# Reshaping a helical minibinder against MinC

The starting design is a 63-residue, three-helix minibinder against the C-terminal domain of the septum formation inhibitor MinC from Erysipelotrichales.

Target sequence: MHIKVKGVSGHLVFVFDDSQEFNSLMSELESLLESPLLKSDGYFPRAFFDFKSRILSVHELSKLLELLFEKQVLLFDGINMVKKEQKNDIKVIKKTIHSGEVLEINQDTLIIGQINPGAIVRFSGKLYVMGRVSGFIEGVNAKSRISGQCFKNAHIRINGVSRQSYTSSELTMLYYKDNEIFLDKGDMIYV

Starting design: MKPKTKAQKERDKRFIEQFASIMRLVKKNPGKDAPEIILILLDLLAKYPDLADEVIEKVDKLN

Binder helix 1 lies along target F69 and the loop from Q72 to F76. Helix 2 spans a target helix and the surface around Y128 and Y190, while helix 3 rests on target I112 and M130. All structures and outcomes here come from computation, not experiment. Each round is compared with the parent sequence, the best design so far.

## Round 1: Q18F, S21L, I56L

In helix 1, Q18 hydrogen-bonds to target Q72 and the backbone of L74 and F76, and S21 also bonds to the F76 backbone. I56, in helix 3, touches target M130. Predicted affinity is far lower, and the variant cannot be placed reliably. Losing polar anchors is a plausible cause, though no substitution is isolated.

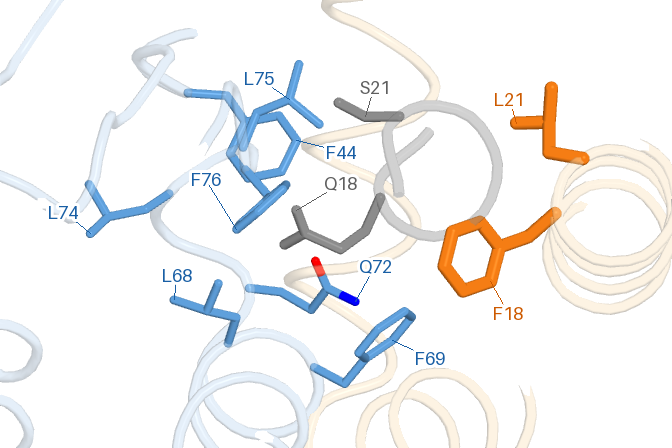
Q18F and S21L are overlaid on the parent pose near target Q72, L74 and F76, with old side chains gray, new ones orange and target residues blue. Throughout, dashed lines are the polar contacts of just the one model drawn; the text follows the consensus of the predictions, so the two can differ.

## Round 2: R14W, Q18L, L45R

Besides Q18, this round replaces R14, which bonds to the backbone of target Y43 and Q72, and L45, which meets target M130 and Q149. The predicted loss is large, with no dependable binding model. Removing helix 1 hydrogen bonds and putting a charge beside methionine could both contribute.

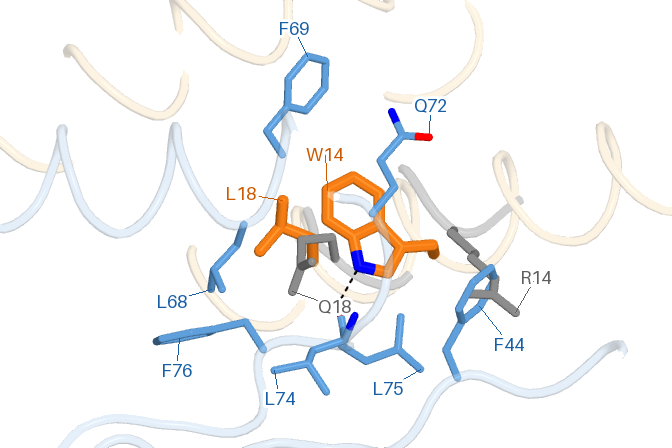
R14W and Q18L are shown near target F44, Q72 and F76.

## Round 3: L45N

Here L45, the helix 2 contact with target M130 and Q149, changes alone. Predicted binding is reduced. Asparagine hydrogen-bonds to Q149 but leaves M130, as does binder I56. The new bond apparently cannot repay the lost nonpolar packing.

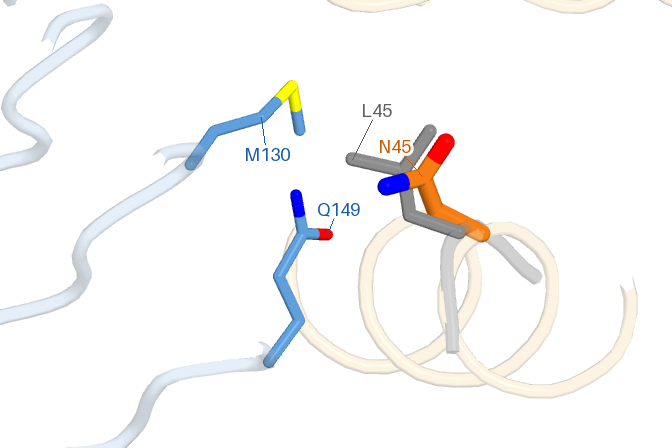
L45N appears beside target M130 and Q149.

## Round 4: F19W, P30S

F19 in helix 1 lies against target F69 and M130, while loop residue P30 grazes target N88 to I90. Predicted binding is essentially unchanged, so the parent sequence stays. Tryptophan keeps both partners and serine remains peripheral, suggesting that the larger ring fits but adds little.

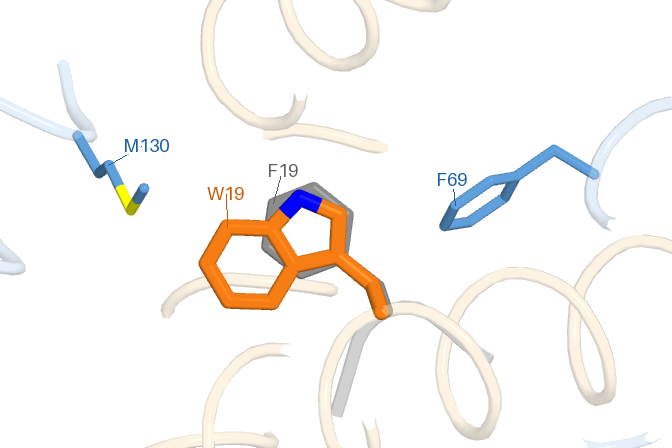
F19W is shown with target F69 and M130.

## Round 5: F19W, G31Y

F19W now accompanies a substitution at loop residue G31, which skims target Q86 and N88 to I90. The variant ranks about level and is not kept. Tyrosine reaches target I79 and M81, but this extra packing brings no evident benefit.

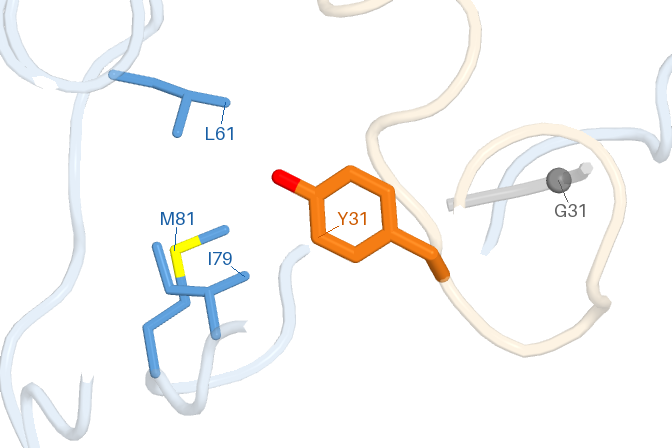
G31Y is shown near target I79 and M81, with the old binder overlaid on the new pose.

## Round 6: Q18H

Binder Q18, with its bonds to target Q72, L74 and F76, now changes alone. Predicted affinity is lower. Histidine keeps the F76 bond and adds packing against target L68 and F76, but loses the Q72 and L74 bonds. Its rigid ring probably cannot match glutamine's bonding geometry.

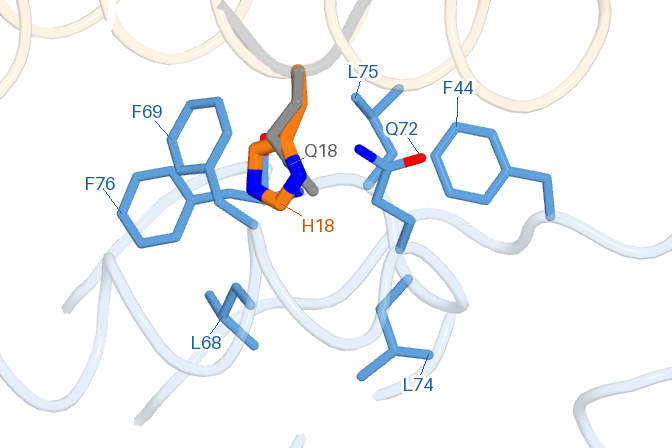
Q18H appears among target L68, Q72, L74 and F76.

## Round 7: Q18A, F19I, I38K

Binder Q18 and F19 both touch target F69, while I38 in helix 2 contacts target I90, L110 and Y128. The variant ranks far lower and has no trustworthy pose. Alanine cannot supply glutamine's hydrogen bonds, and lysine brings charge to a nonpolar patch. Either could matter, as could the lost aromatic ring.

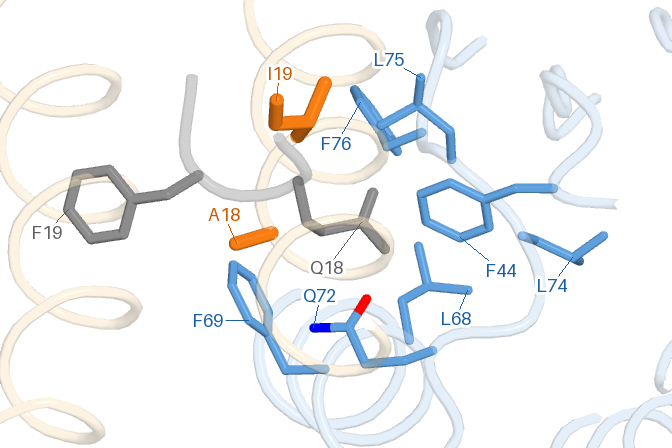
Q18A and F19I are overlaid on the parent pose near target F69, Q72 and F76.

## Round 8: F15I

F15 in helix 1 rests against target F69. Isoleucine gives a large predicted gain, and this variant becomes the parent sequence. I15 touches both F69 and Q72 of the target, and binder Y48 now reaches F69, although some contacts elsewhere lapse. A smaller, branched side chain may let the helices settle better around this ring.

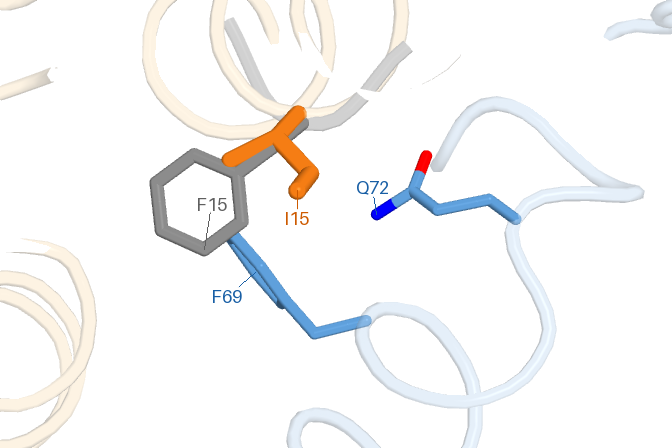
F15I is shown against target F69 and Q72.

## Round 9: R11Y, F19N, E36D

In helix 1, R11 bonds to the backbone of target F69 and E70, and F19 contacts F69. E36 in helix 2 touches target V58. Predicted binding is greatly reduced. N19 and D36 keep their partners, but Y11 loses the E70 bond while meeting target Q72, and binder Y48 leaves F69. Poorer anchoring and nonpolar cover around F69 may explain the combined effect.

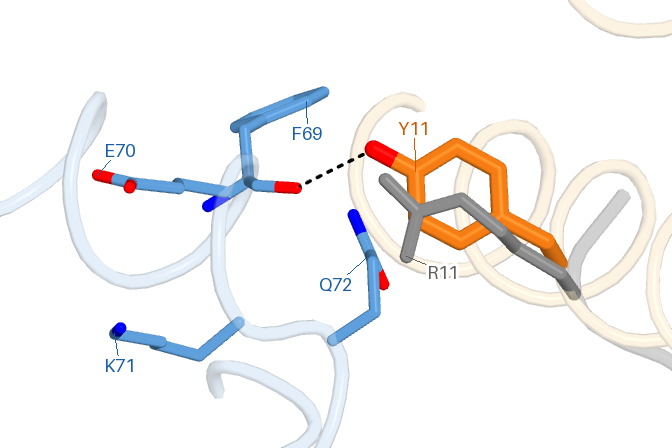
R11Y appears beside target F69, E70 and Q72.

## Round 10: A46F

A46 in helix 2 sits against target E170. With phenylalanine, the design ranks lower. The ring instead meets target L171 and G186, while binder M23, I38 and L41 lose target L110, Y128 and M130, respectively. The added bulk probably shifts the binder's seating.

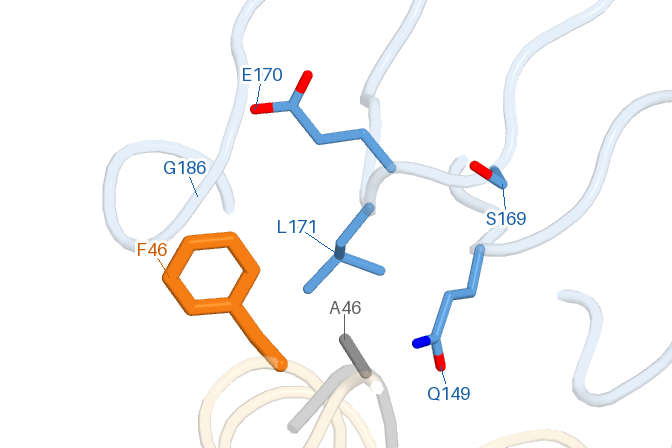
A46F is shown near target E170, L171 and G186.

## Round 11: K27I, I37E, D60Q

K27 in helix 1 lies near the like-charged target K94, which D60 in helix 3 also contacts. I37 in helix 2 only brushes target L61. Predicted affinity is higher, and all three substitutions are carried forward. I27 meets target V92, E37 stays marginal, and Q60 lies against target I112 and bonds to its backbone. Relieved repulsion and the new bond are plausible contributors, but their shares are unknown.

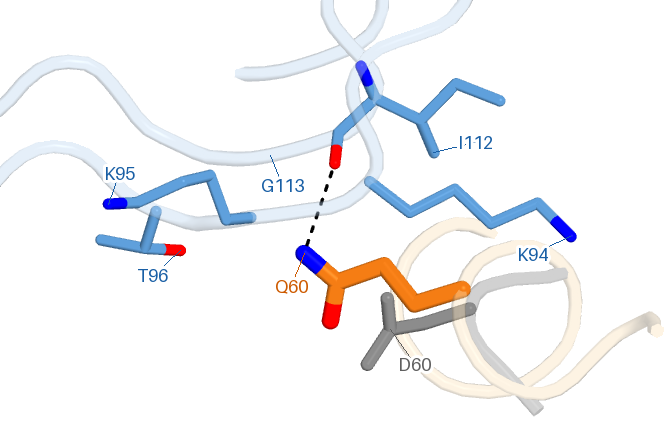
D60Q appears with target K94, T96 and I112.

## Round 12: D33V, I56V

Loop residue D33 grazes target K83, while binder I56 contacts target I112, M130 and G131. Predicted binding is improved, and both substitutions join the parent sequence. V33 remains peripheral, V56 meets target G113 and M130, and binder M23 gains target I112. A subtle repacking may be responsible, though neither substitution can be credited alone.

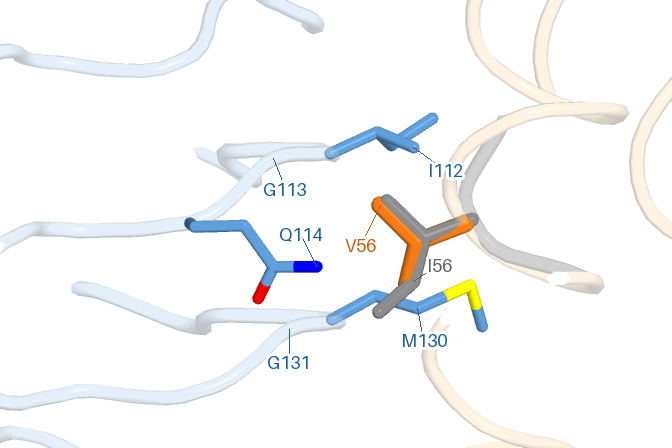
I56V is shown near target I112, G113 and M130.

## Round 13: Q18S, I38L, K47R

Binder Q18 holds the target loop, I38 contacts target I90 and Y128, and K47 in helix 2 forms a salt bridge with target E66. Predicted affinity is about the same, and the parent sequence stands. L38 keeps Y128, R47 keeps the bridge, and S18 loses the backbone bonds but still bonds to target Q72. Since histidine lost that bond, it may be the important one.

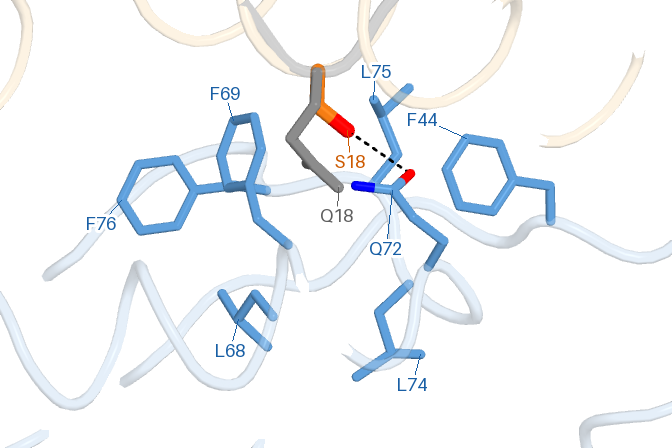
Q18S appears among target F69, Q72 and F76.

## Round 14: P35L

P35, early in helix 2, touches target N88 and I90. Leucine leaves predicted binding effectively unchanged and is not adopted. It retains both contacts and adds target Y128, suggesting that proline already packs adequately here.

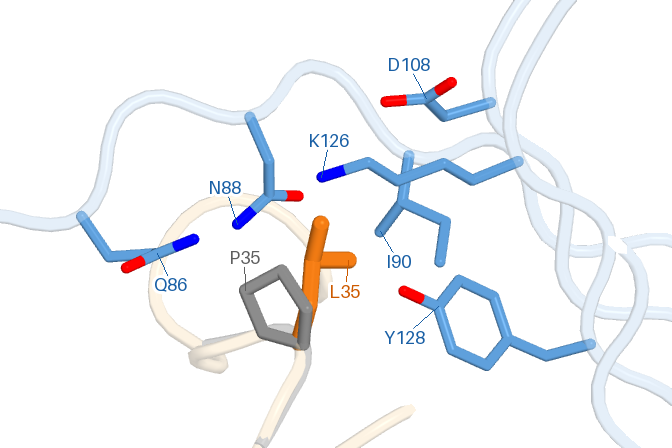
P35L is shown with target N88, I90 and Y128.

## Round 15: I40N

I40 in helix 2 contacts target V58, L61, S62 and Y190. The variant ranks about level with the parent sequence, which is retained. Asparagine only skims V58 and S62, and binder D43 loses its bond to Y190. New contacts elsewhere might compensate, but the result is not clearly explained.

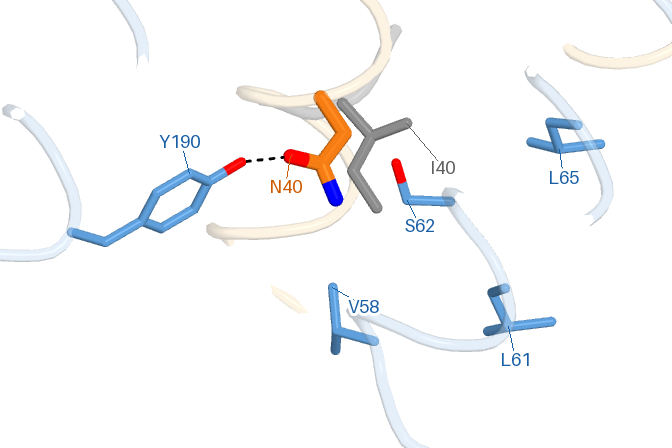
I40N appears near target V58, S62 and Y190.

## What the predictions favor

The highest-ranked design carries F15I, K27I, D33V, I37E, I56V and D60Q. It ranks far above the start, with a confidently predicted interface.

Final design: MKPKTKAQKERDKRIIEQFASIMRLVIKNPGKVAPEEILILLDLLAKYPDLADEVVEKVQKLN

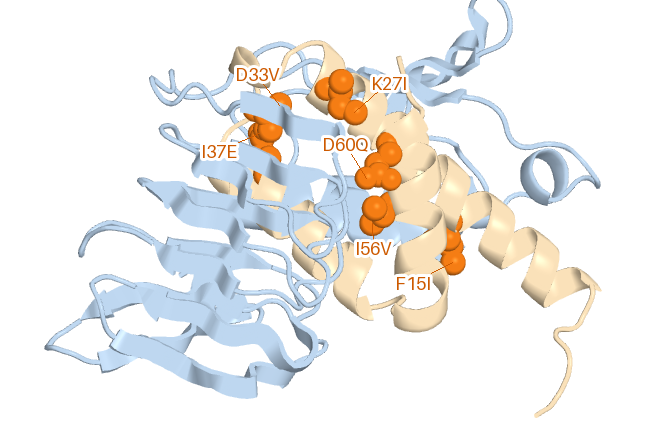
The final complex shows the target in pale blue and the binder in pale orange, with substituted side chains as orange spheres.

On helix 1, the predictions favor polar anchors beside nonpolar packing. Binder R11, R14 and S21 bond to the target backbone, and position 18 appears to need a side chain that bonds to target Q72. Around target F69, isoleucine is strongly preferred to phenylalanine at binder position 15, while position 19 accepts phenylalanine or tryptophan.

Elsewhere, the favored design presents nonpolar side chains at 23, 27, 38, 45 and 56 to the target surface around I112, Y128 and M130. It keeps position 46 small, bonds Q60 to the target I112 backbone, and pairs E37 with target K83.

The predictions disfavor histidine at binder position 18, asparagine at 45, phenylalanine at 46, and combinations that strip hydrogen bonds from helix 1. Positive charge near target K94 may also be worth avoiding. Extra contacts alone, as at binder positions 31 and 35, do not ensure a predicted gain.